Q: The target is a transcriptional regulator from Streptosporangiales.

Target sequence: MNLGPLERAIMDVIWDAQKSLLIREIQERLNDGAEKPLAYTTIQTVAERLVRKGLLSRAPERKAFRYGAARSRAEHLTELMLDALAESPDRSPVLSRFAQSVDLDDALRLLDELARRAGRGPAEQPPGWVPPPGQGD

Starting minibinder: GLEERYRENPEAFARFFRENPEAGRELVRRAREAGEDEQADALETFVSHVQAGMHDLEFIQKVVTEEPEMFEPAYRLFEENGLQ

Co-folded model of the target and the binder:
């Protein structure tokens, strides 16, 4: 799901706040130092669109809604990556290109995470399987 | 003027549109037919929140002060029918 520039700016404000915000509070943060301040109704209608898209949730507080992120930034970005991968009927070339294109530091972190998962993943191993000596990586 | 009377009783403005949902829907329809989609979105959101009992008085006051043209049709309708 692609976000327009204002949608992304609102999501970033809420993710950075790590709490739900009133539209007034979102406006204050977006307009801090801005040359073209955004109107209240513009922010409100975009926030409501983000609720309909499932990226924000809203909860009543007195006579106003507070808006919070439905998922963390990491959870949202992970879903986007998985959704993109799932669109391919053959995932192998996509994964290969990703591995070749990703920054080396990120590749090493991902390798560590995958190794950790593989060392803990064989709940589905055949009966009698034992882990190799010398430890997984 | 309109702004002065509206600022004096913003809860009555919200109450008018809560009690007259068809008036709000007609304003949205007219704005969309005129191609004023941003205005229609703002009006639709307002009507939806008022119907849910979420008539944010701070929002209403900010809109009157900062965006008077956005809600002018709503002000006009409220003045004609809701100031009693």
């Amino acid at each position: 799901m692609n976000l327009g520039p204002l949608e992304r700016a609102i999501m970033d404000v809420i993710w950075d706040a790590q709490k739900s915000l009133l539209i007034r509070e979102i406006q204050e943060r977006l307009n801090d130092g801005a040359e073209k301040p955004l109107a209240y109704t513009t922010i409100q209608t975009v926030a409501e669109r983000l609720v309909r898209k499932g990226l924000l949730s809203r909860a009543p507080e007195r006579k106003a809604f507070r808006y919070g992120a439905a998922r963390s930034r990491a959870e949202h970005l992970t879903e986007l990556m998985l959704d993109a991968l799932a669109e391919s009927p053959d995932r192998s070339p996509v994964l290969s290109r990703f591995a070749q294109s990703v920054d080396l530091d990120d590749a090493l972190r991902l390798l560590d995470e995958l190794a950790r998962r593989a060392g803990r993943g064989p709940a589905e191993q055949p009966p009698g399987w034992v882990p190799p000596p010398g430890q997984g990586d | 003027g309109l702004e002065e009377r509206y600022r004096e009783n913003p809860e009555a403005f919200a109450r008018f549109f809560r009690e007259n949902p068809e008036a709000g829907r007609e304003l949205v329809r007219r704005a969309r037919e005129a191609g004023e989609d941003e205005q229609a979105d703002a009006l639709e959101t307002f009507v939806s929140h008022v119907q849910a009992g979420m008539h944010d008085l701070e929002f209403i006051q900010k809109v009157v002060t900062e965006e008077p043209e956005m809600f002018e049709p709503a002000y006009r309708l409220f003045e004609e029918n809701g100031l009693q």

A: All structures and effects on binding described here are computed, not measured.

Q: What does the binder substitution Val63His do?

A: It is predicted to weaken binding. Val63, in binder helix 5, only grazes the target's Thr41. Histidine is larger and polar, and may not fit these surroundings, but the candidate cannot be placed reliably on the target, so its contacts are unknown.

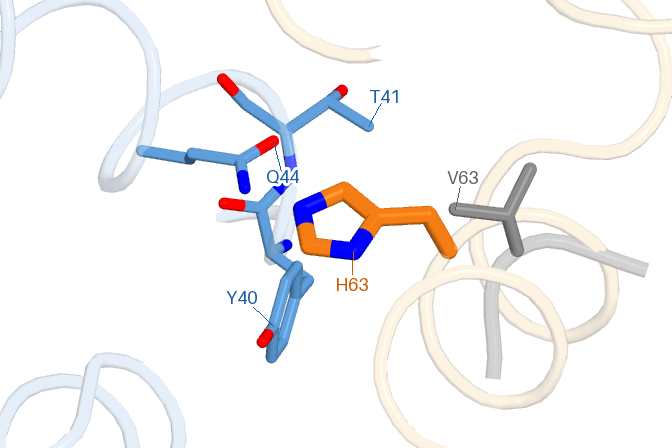
Val63His overlaid on the earlier pose near target Tyr40, Thr41 and Gln44, with the old side chain gray, the new one orange and target residues blue. These views use one predicted model apiece and draw its polar contacts as dashes; the text follows the consensus of the predictions, so the two can differ.

Q: How about Ser48Glu/Val63His/Glu67Thr?

A: This is a predicted loss, with no dependable binding geometry. Binder Ser48 has no lasting contact, but Glu67, in a loop, lies against target Ala39 and Thr41 and hydrogen bonds to Thr41 and the Tyr40 backbone. A shorter threonine might not keep all those bonds, though the three substitutions cannot be judged separately.

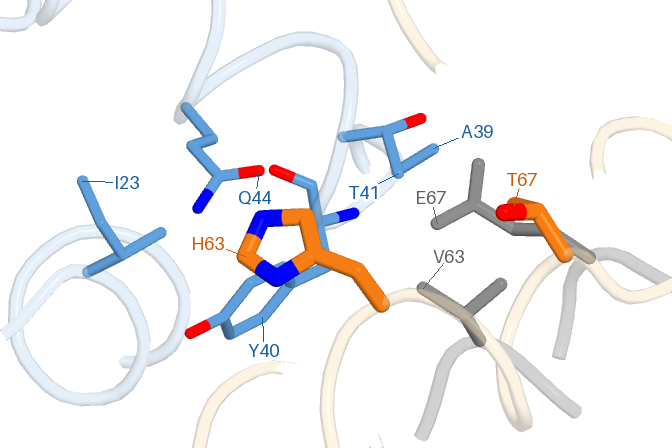
Glu67Thr and Val63His overlaid on the earlier pose, near target Ala39, Tyr40, Thr41 and Gln44.

Q: What happens with His49Tyr?

A: It is predicted to destabilize the complex. His49, in binder helix 4, nestles against the target's Gln44, Glu48 and Phe65 and hydrogen bonds to Glu48. Tyrosine's placement is uncertain, but its longer ring system probably cannot reproduce that combination of fit and bonding.

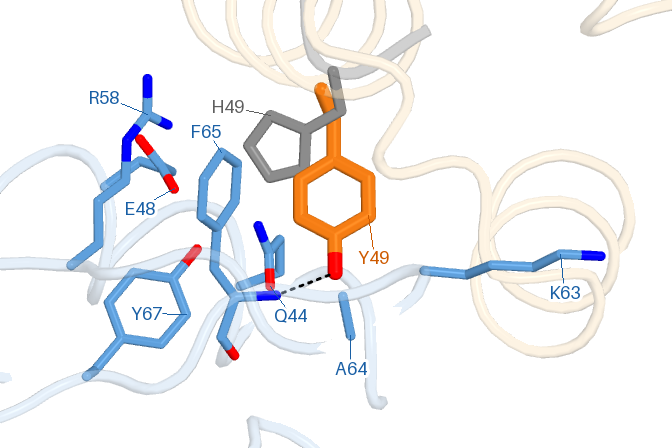
His49Tyr with target Gln44, Glu48 and Phe65.

Q: And Glu58Arg/Phe59Ile, in helix 5?

A: The pair is predicted to be deleterious. Binder Glu58 forms a salt bridge with target Arg24, while Phe59 rests on target Tyr40 and Gln44. Arginine could turn attraction into repulsion, and isoleucine replaces a flat ring with a branched chain. Either may matter, as no clear arrangement emerges.

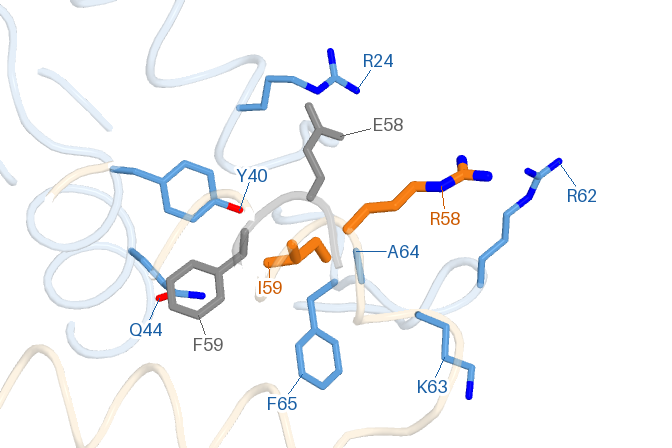
Glu58Arg and Phe59Ile overlaid on the earlier pose, near target Arg24, Tyr40 and Gln44.

Q: What does Gly53Asp do?

A: It is predicted to weaken binding and leaves the docking uncertain. Binder Gly53 only brushes target Lys63, so contacts explain little. The loop it occupies may need a backbone shape that glycine adopts more easily than aspartate.

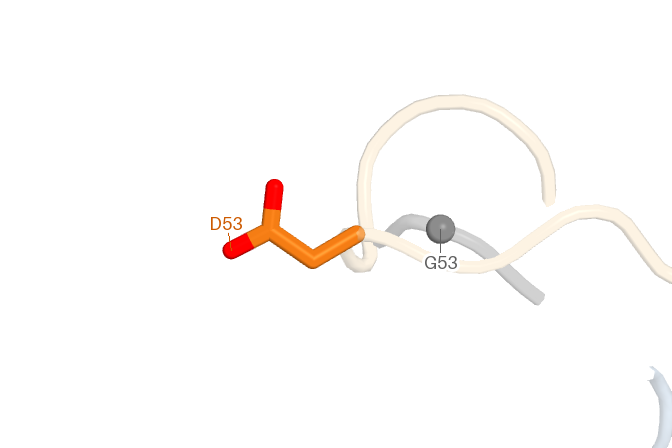
Gly53Asp, with no target residue near enough to be drawn.

Q: How does Thr45Gln fare?

A: The result is a predicted loss. The binder's Thr45, in helix 4, sits against the target's Gln44. A longer glutamine may crowd the spot, although the model offers no trustworthy complex to confirm it.

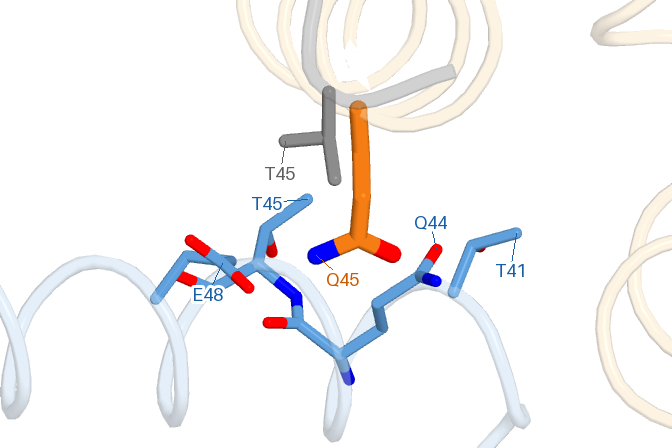
Thr45Gln overlaid on the earlier pose, near target Thr41, Gln44, Thr45 and Glu48.

Q: What about Ser48Glu/Phe59Ser/Val63His?

A: This candidate is predicted to strengthen binding greatly, and replaces the starting sequence as the best design so far. Where valine hardly reached the target, binder His63 lies against Tyr40 and Thr41 and hydrogen bonds to Thr41 and Gln44. Binder Ser59 keeps phenylalanine's contact with Tyr40 but gives up Gln44, and binder Glu48 makes no stable contact. Elsewhere, binder Glu66 gains hydrogen bonds to target Gln27 and the Tyr40 backbone, while binder residues 41, 55 and 56 lose some packing.

Both earlier candidates with His63 retained Phe59, so removing that ring plausibly lets histidine reach a polar patch suited to it. That is an inference, since Phe59Ser is not tested alone.

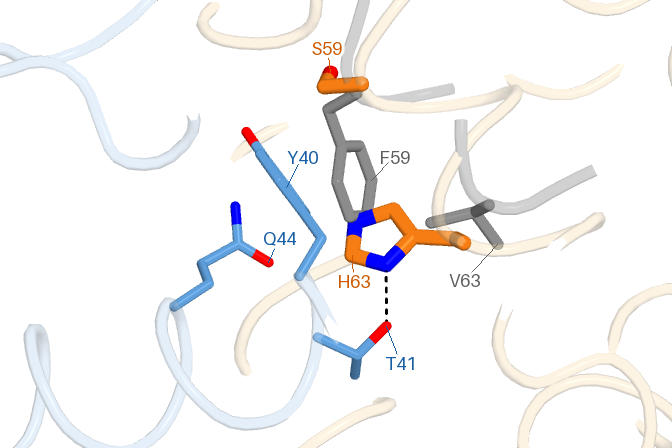
Val63His and Phe59Ser with target Tyr40, Thr41 and Gln44.

Q: On that background, what does Glu67Thr/Leu83Ala do?

A: It gives a predicted gain, and both substitutions are carried forward. Binder Glu67, which in this background touches target Ala39 and hydrogen bonds to Thr42, gives way to a threonine that packs and hydrogen bonds with target Thr41. Position 83, in binder helix 6, stays off the target. A short hydroxyl side chain seems to suit the revised interface, though Thr67 also featured in an earlier predicted loss and cannot take sole credit here.

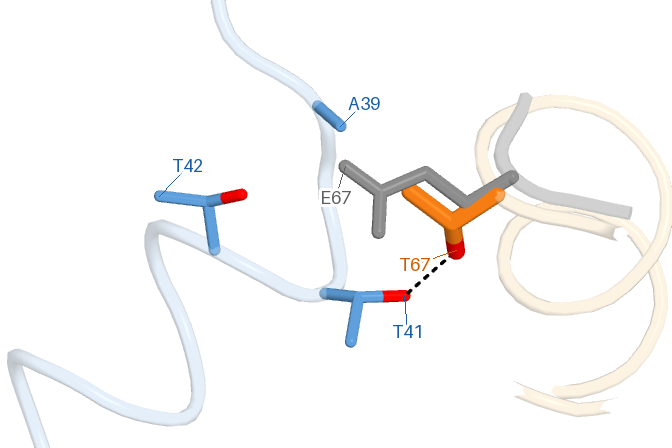
Glu67Thr with target Ala39, Thr41 and Thr42.

Q: What comes of Asp41Pro/Glu58Phe/Phe71Tyr?

A: It is predicted to destabilize the complex severely, leaving no credible docking. Binder Asp41 and Glu58 form salt bridges with target Arg49 and Arg24, and both charges are removed. Proline may also distort helix 4, while tyrosine adds a hydroxyl to the ring at 71 that touches target Thr41. Their separate shares are unknown.

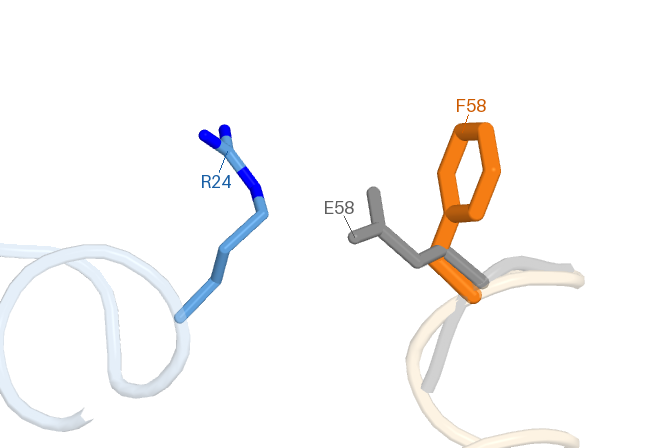
Glu58Phe overlaid on the earlier pose beside target Arg24.

Q: And Asp56Thr?

A: It is predicted to be beneficial, and joins the best design so far. Asp56, in the binder loop before helix 5, makes a backbone-to-backbone hydrogen bond with target Lys63. Threonine instead packs against that lysine, its methyl group perhaps suiting the long hydrocarbon stem. The predicted gain comes despite the loss of the salt bridge between binder Glu58 and target Arg24, suggesting that this pairing is dispensable here.

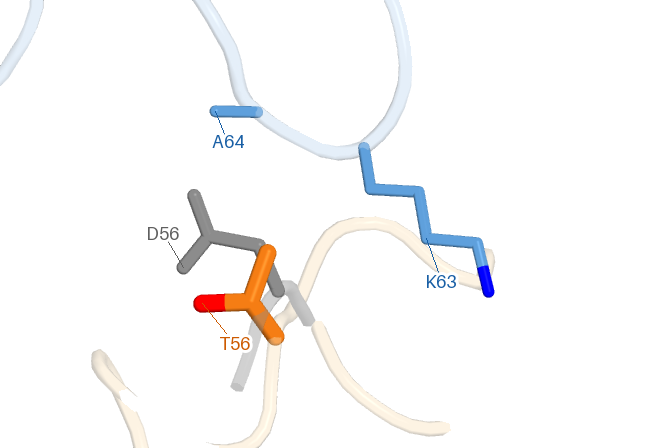
Asp56Thr with target Lys63 and Ala64.

Q: What is the effect of Asp41Trp/Met54Leu/Lys62Glu?

A: It is a large predicted loss, and the new contacts cannot be resolved. Tryptophan cannot replace binder Asp41's salt bridge to target Arg49. Branched leucine may fit less well than flexible Met54 against target Pro60, Lys63, Ala64 and Phe65. Glutamate shortens the side chain and reverses the charge of binder Lys62, which lies along target Tyr40 and hydrogen bonds to Gln27. Any of these could contribute.

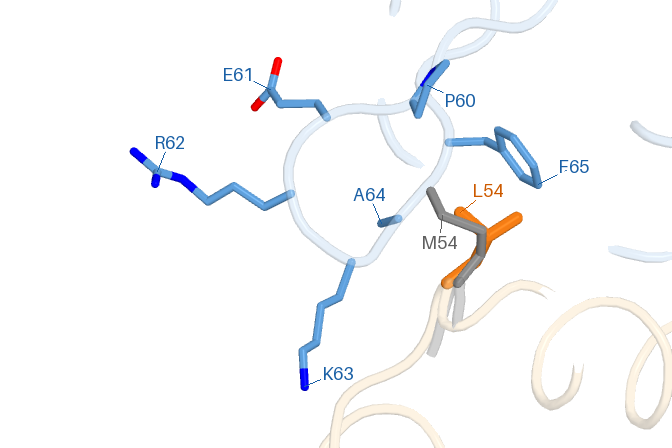
Met54Leu overlaid on the earlier pose, near target Pro60, Lys63, Ala64 and Phe65.

Q: How about His49Met/Thr67Leu?

A: Binding is predicted to weaken sharply. Binder His49 now hydrogen bonds to both Gln44 and Glu48 of the target, and Thr67 to target Thr41. Neither nonpolar replacement can be expected to maintain those bonds, which may be why the binder finds no convincing position.

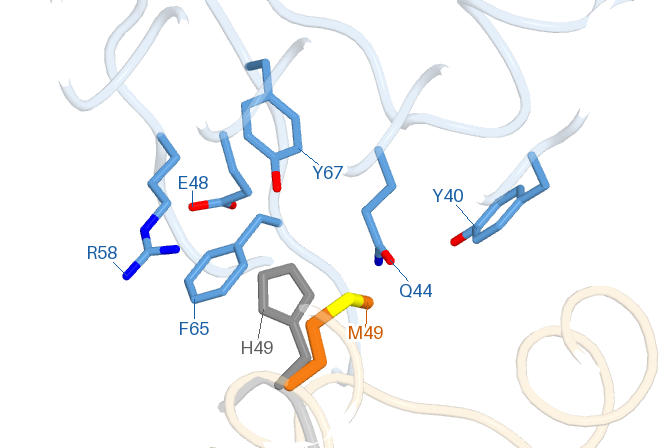
His49Met overlaid on the earlier pose, near target Gln44, Glu48 and Phe65.

Q: What happens with Lys62Phe/His63Phe/Glu66Ile?

A: The combination is predicted to be strongly deleterious. These three residues of binder helix 5 together supply hydrogen bonds to target Gln27, Thr41, Gln44 and the Tyr40 backbone. The candidate's geometry is unresolved, but hydrophobic side chains would leave those polar groups without their partners, and extra packing seems unable to compensate.

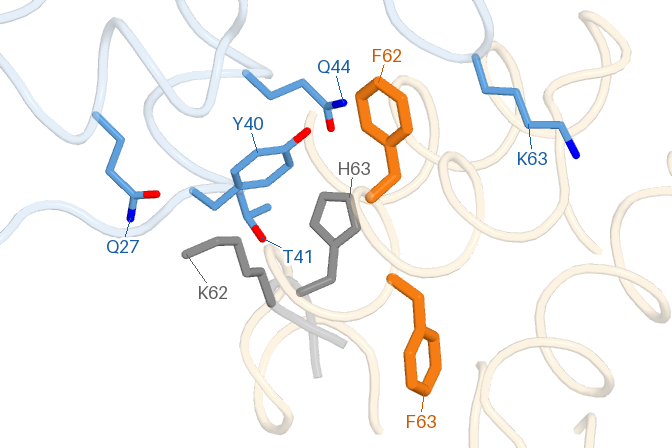
His63Phe and Lys62Phe overlaid on the earlier pose, near target Gln27, Tyr40, Thr41 and Gln44.

Q: And Gly1Ser/Arg18Ala?

A: This pair is predicted to be about neutral, so it is not adopted. Neither the binder's first residue nor position 18, in helix 2, engages the target before or after, which fits the lack of effect.

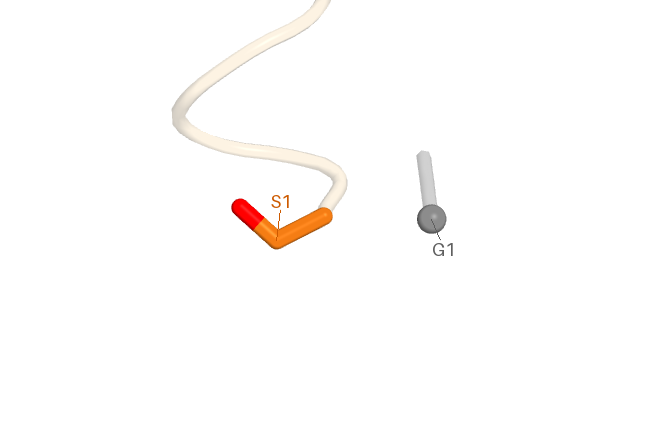
Gly1Ser, with no target residue within drawing range.

Q: What about Pro10Ala/Arg18Ala?

A: Here the predicted loss is large, and the binder's placement becomes unreliable. Neither original residue has a lasting target contact, so the interface does not explain it. Since Arg18Ala is tolerated alongside Gly1Ser, suspicion falls on Pro10Ala or the combination. Proline may help define the shape of binder helix 2.

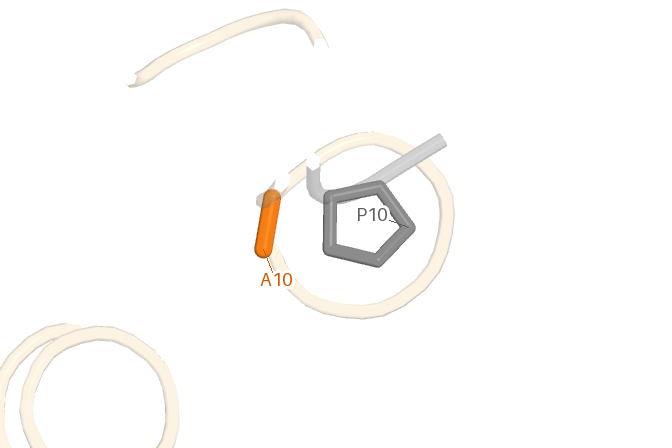
Pro10Ala overlaid on the earlier pose, with no target residue near enough to show.

Q: How does Ala42Val/His55Phe/Lys62Arg fare?

A: It is predicted to destabilize the complex markedly. Binder Val42 packs against target Thr45, which alanine only skims, but Phe55 loses His55's backbone hydrogen bond with target Lys63. Binder Arg62 keeps the Tyr40 contact without lysine's bond to Gln27. Binder His49 also loses its bond to Gln44, and Ser59 and His63 no longer rest on Tyr40.

Target Arg52 gains contacts with binder Asp41 and Glu44, but also comes near the like-charged binder Arg32. The binder appears to shift toward Arg52 at the expense of its central contacts.

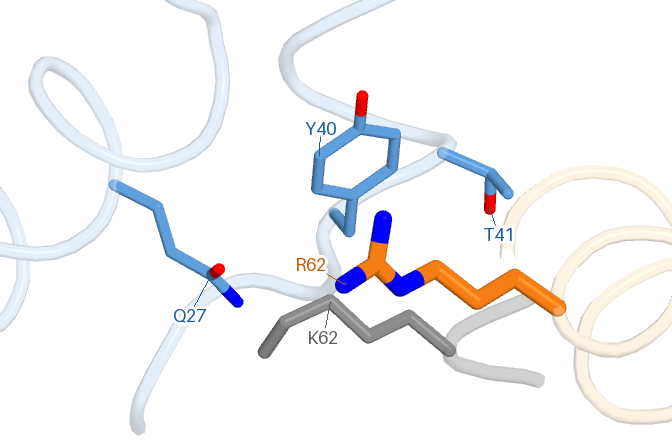
Lys62Arg with target Gln27, Tyr40 and Thr41.

Q: What does Asp41Phe/Phe71Leu do?

A: It produces a large predicted loss. Binder Phe41 trades the salt bridge with target Arg49 for packing across target Thr45, Glu48, Arg49 and Arg52, while Leu71 loses phenylalanine's contact with target Thr41. Binder Thr45 and His49 both let go of target Gln44. Binder Glu44 gains a salt bridge to target Arg52, but like charges also meet: binder Arg32 with that arginine, and the Glu48 residues of the two chains. Packing on this charged patch seems poor compensation.

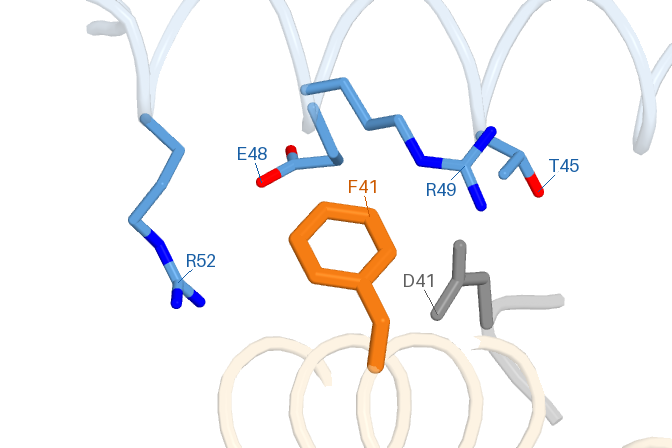
Asp41Phe with target Thr45, Glu48, Arg49 and Arg52.

Q: And Leu57Glu?

A: It is predicted to weaken binding substantially. Neither residue at this helix 5 position holds a contact with the target, although binder Glu48 moves near target Glu48, a possible repulsion. Leucine may support the binder's own packing, with a charge there disturbing the interface indirectly.

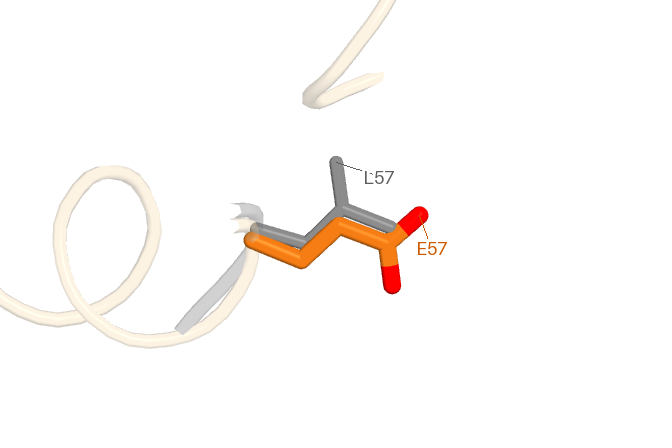
Leu57Glu, with no target residue close enough to appear.

Q: Which design is best overall?

A: It is the one carrying Ser48Glu/Asp56Thr/Phe59Ser/Val63His/Glu67Thr/Leu83Ala, with a large predicted gain over the start and a confidently modelled interface.

Final sequence: GLEERYRENPEAFARFFRENPEAGRELVRRAREAGEDEQADALETFVEHVQAGMHTLESIQKHVTETPEMFEPAYRLFEENGAQ

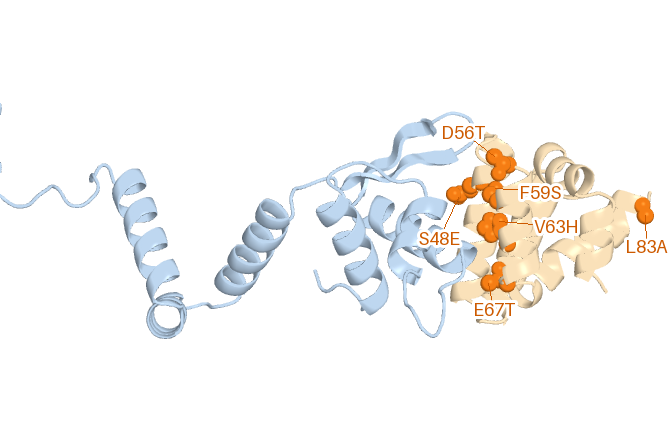
The whole final complex, with the target pale blue, the binder pale orange and the side chains that differ from the start as orange spheres.

Q: What does this target want from a binder?

A: The predictions favor well-fitted polar side chains around target Tyr40, Thr41 and Gln44. That means histidine at binder position 63 together with a small serine at 59, and Lys62, Glu66 and Thr67 providing further hydrogen bonds to the target's Gln27, Tyr40 backbone and Thr41. Binder Phe71 adds packing against Thr41.

On helix 4, they favor His49 bridging target Gln44 and Glu48, a compact threonine at 45, and an acidic residue at 41 facing target Arg49. In the following loop, Met54 covers the target's Pro60 and Lys63 to Phe65, while His55's backbone and Thr56 hold target Lys63. Support is most direct for binder positions 45, 49 and 56, where substitutions are tested singly.

The predictions argue against exchanging hydrogen-bonding residues for hydrophobic ones, enlarging binder positions 45 or 49, and bringing like charges near target Glu48 or Arg52. They also favor leaving binder Gly53, Leu57 and probably Pro10 alone, even though these make little or no contact with the target.